A glutamate on one of the target's helices sits amid aromatic and aliphatic side chains, and two loops of the starting nanobody meet over it. The target is a DUF3783 domain-containing protein from Clostridium, possibly just one domain of it.

Target sequence: MIGLNRKVLLVYGFNEEEKSILKKLVIENKIPSFKCIDKSMATNSLECILCDVDNSKYYGELPEEKVVLFNSCKDKEVTKAISTIKENISMDVIFAMVTETSVKWSFKELLEHLIEEREWFKNNSK

Starting nanobody: EVQLVESGGGLVQAGGSLRLSCVASGINIEFKFLAWYRQPPGNERDWVATIVGNSTSYADSVKGRFTVSRDNAKNTLYLQMNSLEPEDTATYYCWDLFYEIWGQGTLVTVSS

The two are predicted to dock like this:
Amino acid sequence: MIGLNRKVLLVYGFNEEEKSILKKLVIENKIPSFKCIDKSMATNSLECILCDVDNSKYYGELPEEKVVLFNSCKDKEVTKAISTIKENISMDVIFAMVTETSVKWSFKELLEHLIEEREWFKNNSK
Amino acid sequence: EVQLVESGGGLVQAGGSLRLSCVASGINIEFKFLAWYRQPPGNERDWVATIVGNSTSYADSVKGRFTVSRDNAKNTLYLQMNSLEPEDTATYYCWDLFYEIWGQGTLVTVSS
Repeated sequence: MIGLNRKVLLVYGFNEEEKSILKKLVIENKIPSFKCIDKSMATNSLECILCDVDNSKYYGELPEEKVVLFNSCKDKEVTKAISTIKENISMDVIFAMVTETSVKWSFKELLEHLIEEREWFKNNSK
Repeated sequence: EVQLVESGGGLVQAGGSLRLSCVASGINIEFKFLAWYRQPPGNERDWVATIVGNSTSYADSVKGRFTVSRDNAKNTLYLQMNSLEPEDTATYYCWDLFYEIWGQGTLVTVSS
């Protein structure tokens, strides 16, 4: 499976207009290309998603959050993508790195972890 | 509370080595974009090194002498500084891009 070294953004929670803007930003601002995660993929591992392997469909609920996960992106690519997305689409986005640890997690597991962390941060930073 | 806390600074002679630590609480550093910056006396903060995923990068002035790393079990970011020069004298800060938080800093003084 070659997808683990794939330079790609995994994006979730963007509507069709926002995805259209993302495509434009990839071309014009030269941010890394992206693959959409939809709710049906939630129980698949990030490894499966990166390799375009569909093991199961999820039919339950997921939080309504905008998420961008960076896979195999370099620091300048990450900083450029974040600033470009914030300037052109939304300031309310959860960002994280895909790692050798999280690549084996399901998207649902990672999403829930990231939301829990953000809520902890909000409650403990004041 | 959520914090980044630097330690390991101090006085060292030129040519010496120090290892700085940045302990994070409230966030999981493995999934974050982390960097070291430094502020020389009377100057602005300068970027030193970045670690993000499996990627590291360094300012030209420190390449080959400084190494950034992380220990996920300890939720700690490190900066190994070798072959220190007086020009490395600064307060060193760790920083996370995703939450846009800074540590309080740790002072490194390199004497000739």

The structures and outcomes here are a computational view of the interface, and none comes from the bench. Numbering runs sequentially along each chain, not by an antibody scheme.

That glutamate is Glu117. The binder's CDR1 reaches it and the target's Met97 strand, CDR2 lies against Asp75, and CDR3 stretches from the strand to Phe121. Every mutation is in the binder, and each mutant is compared with the parent sequence, the best design up to that point.

Honestly, the p.Phe31Leu mutant looks like a large improvement in the prediction. In CDR1, Phe31 packs against the target's Thr99, Ser102, Trp105, Leu110 and His113. Leucine gives up that packing but keeps the main-chain hydrogen bond to Met97. Lost contacts do not explain a gain, though the smaller side chain may let the loop settle more comfortably. This becomes the parent sequence.

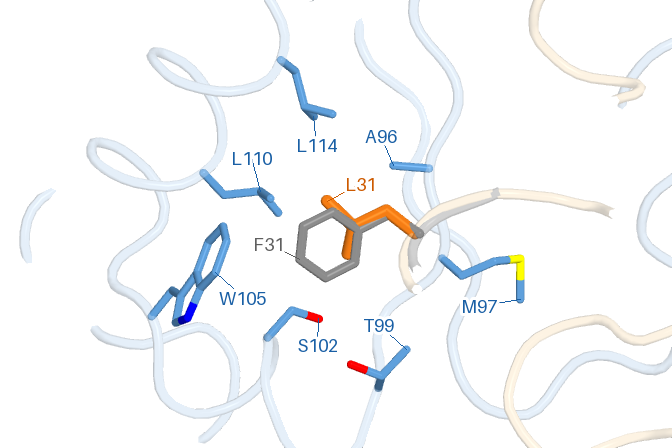
The p.Phe31Leu site near target Met97, Trp105 and Leu110, with the old side chain gray, the new one orange and target residues blue. Each close-up shows one of several predicted models, with close polar atoms joined by dashes; only those that persist from model to model count as bonds in the text.

For p.Asn28Thr/p.Lys32His, predicted affinity is higher. Thr28 keeps the backbone hydrogen bond that asparagine makes to the target's Glu117 and adds a hydrogen bond to His113. His32 trades the lysine's salt bridge with Glu117 for a hydrogen bond and packing, while the binder's Phe98 loses touch with Val78. Shorter polar side chains may suit this helix face, but I cannot divide the credit. Both mutations are carried forward.

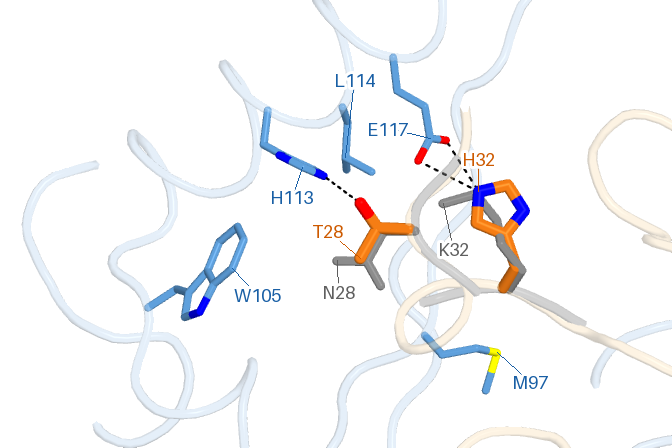
The p.Asn28Thr/p.Lys32His mutations beside target His113 and Glu117.

The p.Ile27Ser mutant is expected to lose a great deal of affinity. Ile27 packs against the target's Glu117, and with serine there the complex has no reliable pose. Presumably the loop needs that hydrophobic bulk, either to cover the glutamate's stem or to hold its own shape. Isoleucine stays.

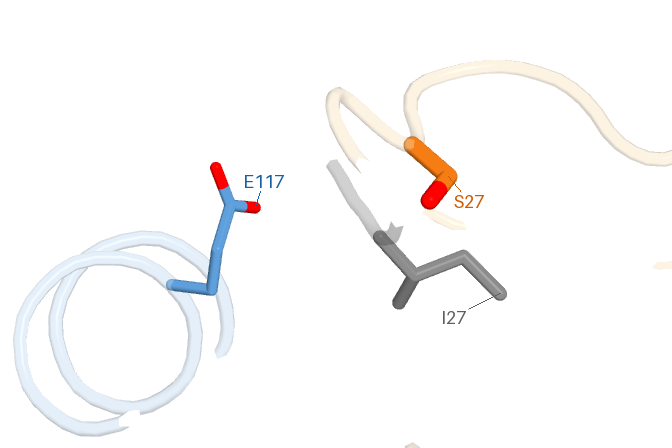
The p.Ile27Ser mutation next to target Glu117.

Modelled binding after p.Ile27Thr/p.Phe33Leu is much weaker. Threonine keeps the branching of Ile27 but is smaller and more polar, and leucine removes the ring that lies on the target's Asp75, Val78 and Thr79. No convincing complex emerges, and either change could be responsible. Neither is kept.

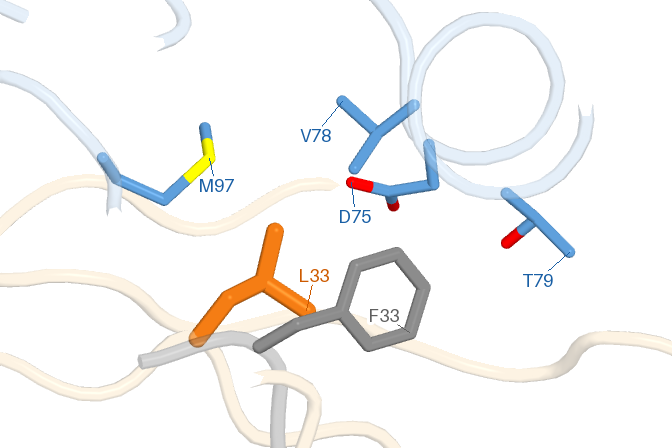
The p.Phe33Leu mutation facing target Asp75, Val78 and Thr79.

The p.Tyr99Leu mutant looks like a wash in the model. In CDR3, Tyr99 packs on the target's Glu117 and Phe121 and hydrogen bonds to Glu117 and the Arg118 backbone. Leucine only grazes Phe121, although the binder's Phe98 regains Val78. The tyrosine's hydrogen bonds seem to be worth little on balance. The parent sequence stands.

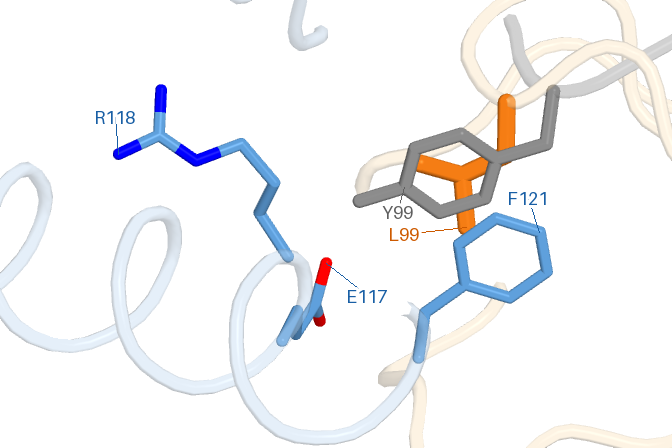
The p.Tyr99Leu mutation near target Glu117, Arg118 and Phe121.

With p.Gly26Asn/p.Ile27Met/p.Glu30Phe, computed affinity is far lower. In the parent sequence, Gly26 brushes the target's Glu117 and Trp120, Ile27 rests on Glu117, and Glu30 hydrogen bonds to Thr99 while packing on Thr101. The mutant cannot be placed with confidence. Lost glycine flexibility, lost branching or an aromatic ring among hydroxyls could each be to blame, and all three changes are dropped.

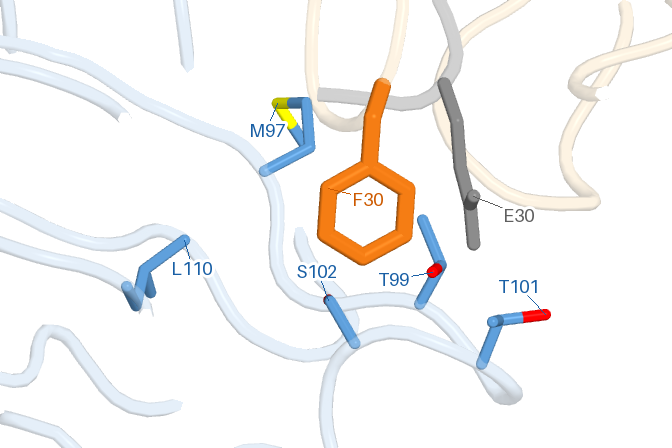
The p.Glu30Phe mutation, laid onto the parent's pose, near target Thr99, Thr101 and Ser102.

The p.Tyr99Phe mutant is predicted to keep the affinity of the parent sequence. Removing the hydroxyl costs the hydrogen bonds, but the ring packs on the target's Glu117, Arg118 and Phe121. Elsewhere, the binder's Glu1 gains a backbone hydrogen bond to Trp120, and His32 stops packing on Glu117. Again the hydroxyl appears dispensable, but with no gain the tyrosine is retained.

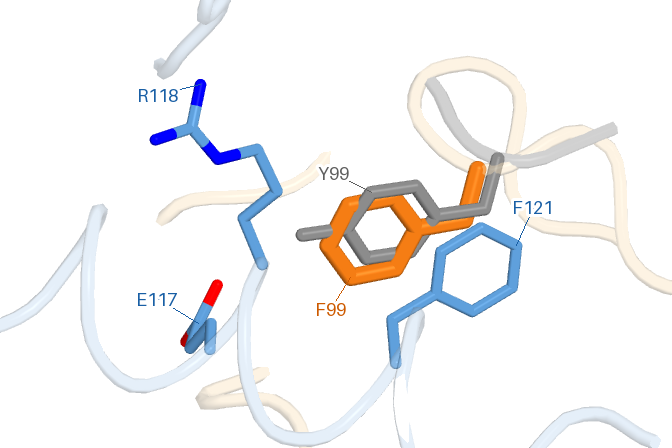
The p.Tyr99Phe mutation against target Glu117, Arg118 and Phe121.

Predicted binding after p.Glu30Arg/p.Glu100Gln is far weaker. Two binder acids go at once: Glu30, which hydrogen bonds to the target's Thr99, and Glu100 in CDR3, which forms a salt bridge with Lys86. There is no trustworthy pose to inspect. Reversing one charge and neutralizing the other plausibly disturbs both sites, though their shares are unknown. Both glutamates stay.

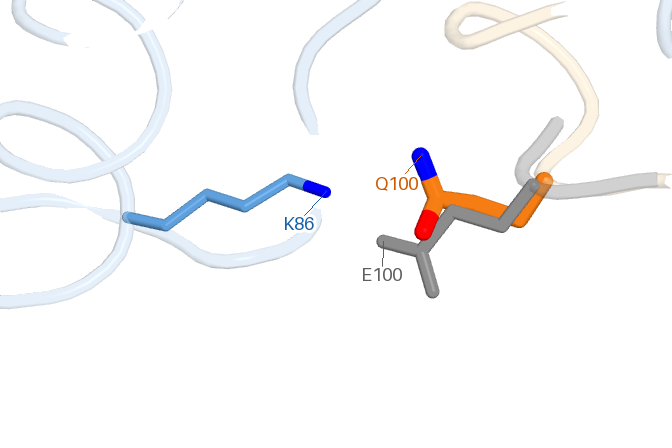
The p.Glu100Gln mutation, laid onto the parent's pose, opposite target Lys86.

In the prediction, p.His32Asn/p.Phe33Arg/p.Thr50Arg looks like a big step backward. Both arginines form salt bridges with the target's Asp75, and Arg33 hydrogen bonds to Thr79. However, the packing of Phe33 is gone, Asn32 makes only glancing contact with Met97 and Glu117, and the binder's Tyr99 loses its bond to Arg118. I suspect that two cations crowded around one aspartate cannot repay the lost packing and the cost of shedding water. The mutant is discarded.

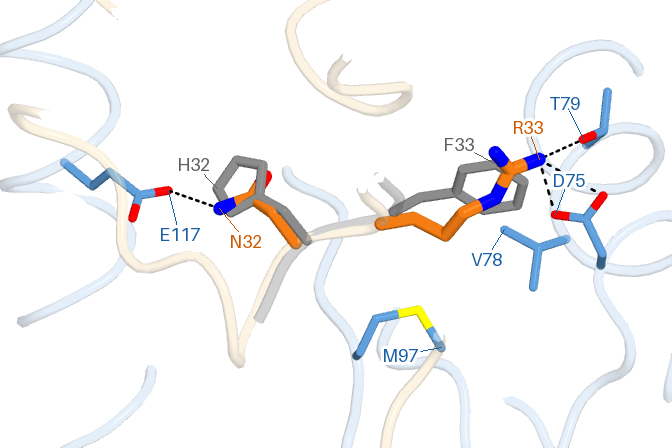
The p.His32Asn/p.Phe33Arg mutations with target Asp75, Thr79, Met97 and Glu117.

For p.Ile29Val, modelled affinity is similar. Neither side chain makes a steady contact with the target, so trimming a carbon at this CDR1 position probably goes unnoticed at the interface. The parent sequence is unchanged.

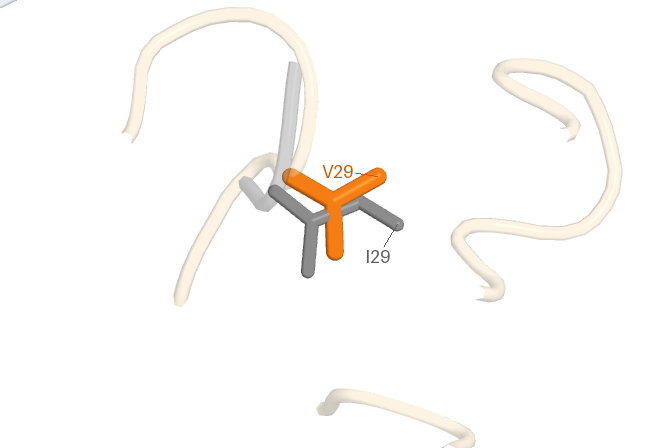
The p.Ile29Val mutation, with no target residue close enough to draw.

The p.Ser57Asn mutant is expected to hold its affinity. In CDR2, serine and asparagine each hydrogen bond to the target's Asp75, so one donor apparently does the job as well as the other. Serine remains.

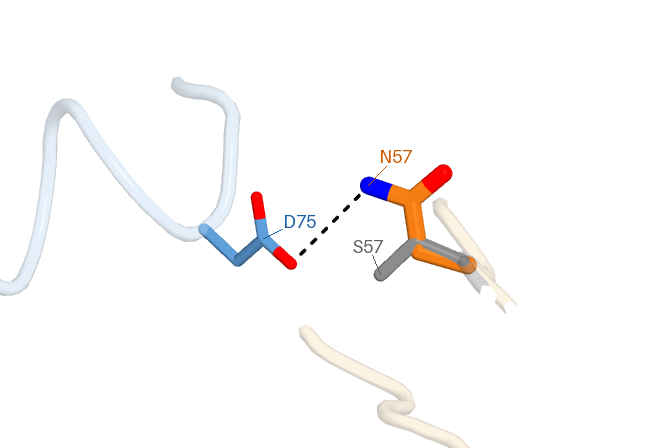
The p.Ser57Asn mutation beside target Asp75.

Computed binding after p.Thr28Asn/p.Gly53Leu/p.Leu97Phe is weaker. Restoring Asn28 forfeits the hydrogen bond to the target's His113. Leu53 packs on Met97 and Thr99, where glycine hardly reaches, but the binder's neighboring Val52 loses Met97. In CDR3, Phe97 lies on Thr79, whereas Leu97 lies on Ile82. The added bulk seems to shuffle contacts more than it improves the fit, and none of the three is adopted.

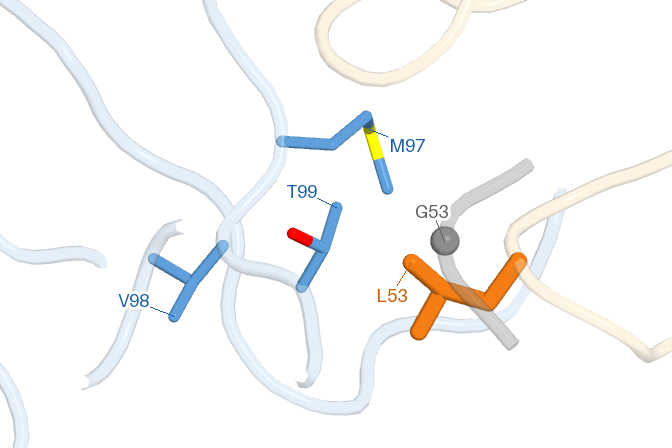
The p.Gly53Leu mutation near target Met97, Val98 and Thr99.

Frankly, p.Leu31Phe/p.Phe98Leu/p.Tyr99Phe looks like a draw in the model. Phe31 recovers contacts with the target's Ser102, Trp105 and His113, in addition to Leu110, which Leu31 also reaches in this parent. Leu98 keeps Phe95 and Met97 but gives up Phe70, Ile82 and Ala96, and Phe99 packs without hydrogen bonding. Since Leu31 alone was so favorable, opposing effects may be cancelling here. The parent sequence stands.

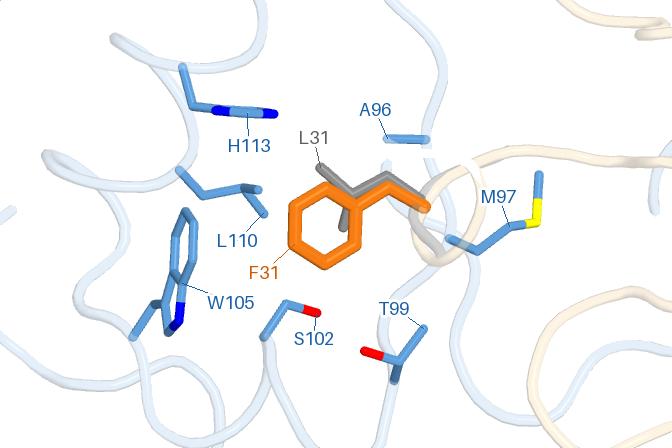
The p.Leu31Phe mutation among target Ser102, Trp105, Leu110 and His113.

With p.Asn54Gly/p.Phe98Leu/p.Tyr99Phe, predicted affinity is higher. In CDR2, Asn54 only skims the target's Thr99 and Glu100, and glycine makes no lasting contact. Leu98 again sits on Phe95 and Met97, Phe99 sits on Glu117 and Phe121, and the binder's Leu97 slips off Ile82. The contacts do not account for the gain, though glycine might relax the CDR2 turn. This differs from the previous mutant at both 31 and 54, so no single mutation is isolated. All three enter the parent sequence.

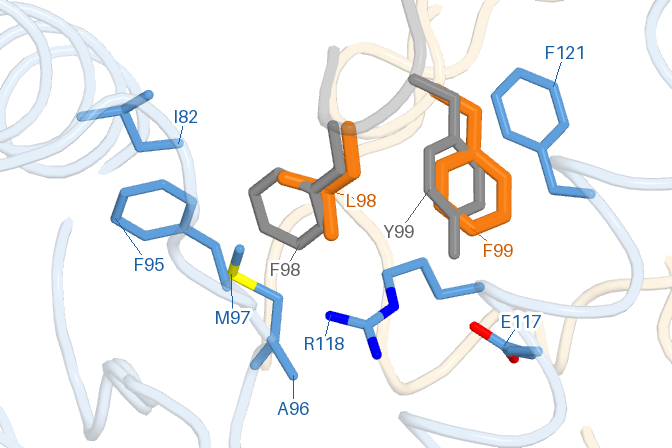
The p.Phe98Leu/p.Tyr99Phe mutations near target Phe95, Met97, Glu117 and Phe121.

The p.Phe99Ser mutant is predicted to lose affinity heavily. Serine still touches the target's Phe121 but not Glu117, and the binder's Ile27 and His32 stop packing on that glutamate too. Tyrosine, phenylalanine and leucine were all tolerated here, so I infer that hydrophobic bulk at 99 supports the cluster around Glu117. Phenylalanine stays.

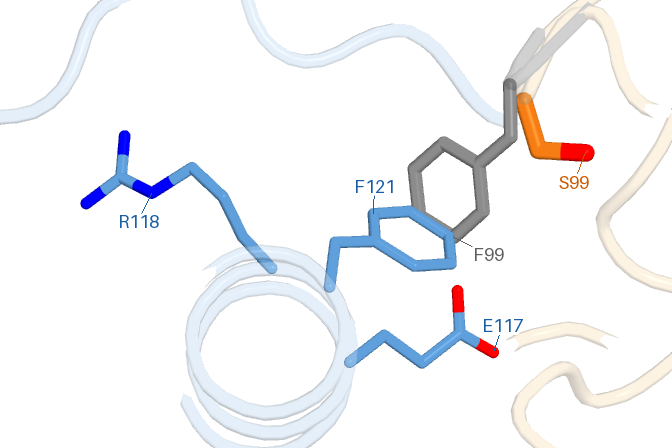
The p.Phe99Ser mutation near target Glu117, Arg118 and Phe121.

Modelled binding after p.Leu97Ile is weaker. The binder's Leu97 lightly touches the target's Thr79 and Ile82, and isoleucine brushes only Thr79. That small difference hardly explains the result, although branching closer to the backbone may sit less well in CDR3. Leucine is retained.

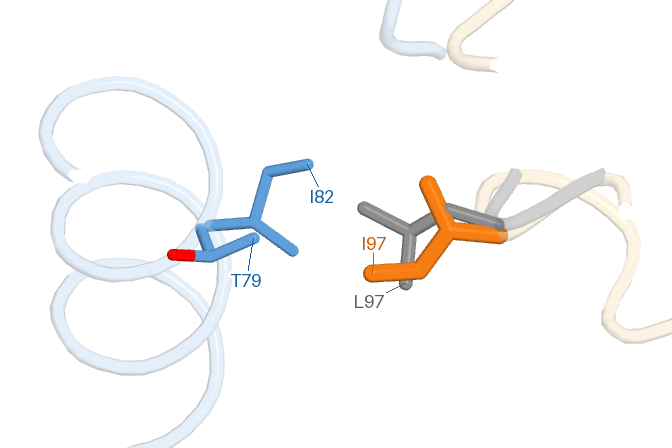
The p.Leu97Ile mutation near target Thr79 and Ile82.

The p.Ser57His mutant looks like an even trade in the prediction. Histidine packs on the target's Lys74 and Asp75 and hydrogen bonds to the Asp75 backbone, replacing serine's bond to that residue. The extra contact seems to buy nothing, so serine is kept.

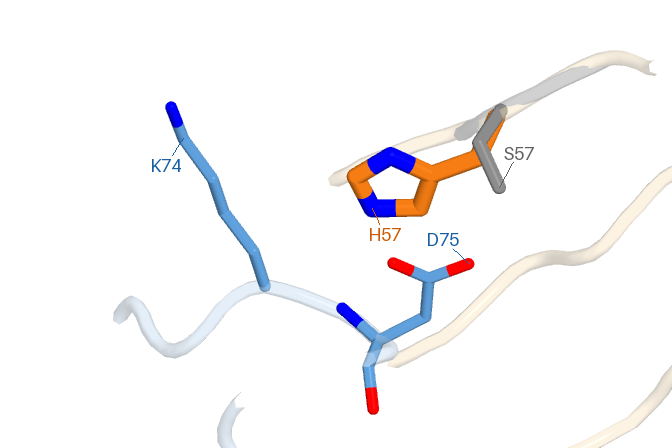
The p.Ser57His mutation beside target Lys74 and Asp75.

The best design overall is therefore p.Asn28Thr/p.Phe31Leu/p.Lys32His/p.Asn54Gly/p.Phe98Leu/p.Tyr99Phe. Its interface is modelled with confidence, and it is predicted to bind far better than the starting nanobody.

Final sequence: EVQLVESGGGLVQAGGSLRLSCVASGITIELHFLAWYRQPPGNERDWVATIVGGSTSYADSVKGRFTVSRDNAKNTLYLQMNSLEPEDTATYYCWDLLFEIWGQGTLVTVSS

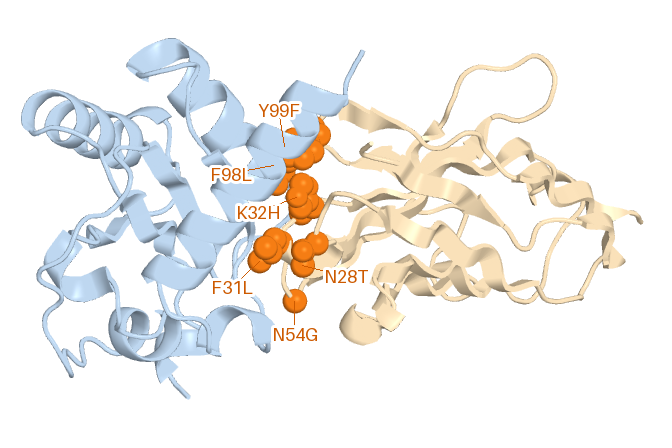
The whole final complex, with the target pale blue, the binder pale orange and the side chains that differ from the start as orange spheres.

The predictions favor a binder that surrounds the target's Glu117 with hydrophobic Ile27, hydrogen-bonding Thr28 and His32, and a bulky nonpolar residue at 99, beside Phe121. Along the target's strand, they favor leucine at 31, with its backbone bonded to Met97, and leucine suffices at 98. On the Asp75 helix, the preferred design keeps the Phe33 ring, with Leu97 nearby, while serine, asparagine or histidine serves at 57. The binder's Glu30 and Glu100 are best left in place, though that evidence comes only from combined mutations.

The predictions argue against serine at 27 or 99, isoleucine at 97, and the mutant that crowds arginines around Asp75. Extra contacts alone are a poor guide on this surface, where the favored changes often make a side chain smaller while preserving the packing around Glu117.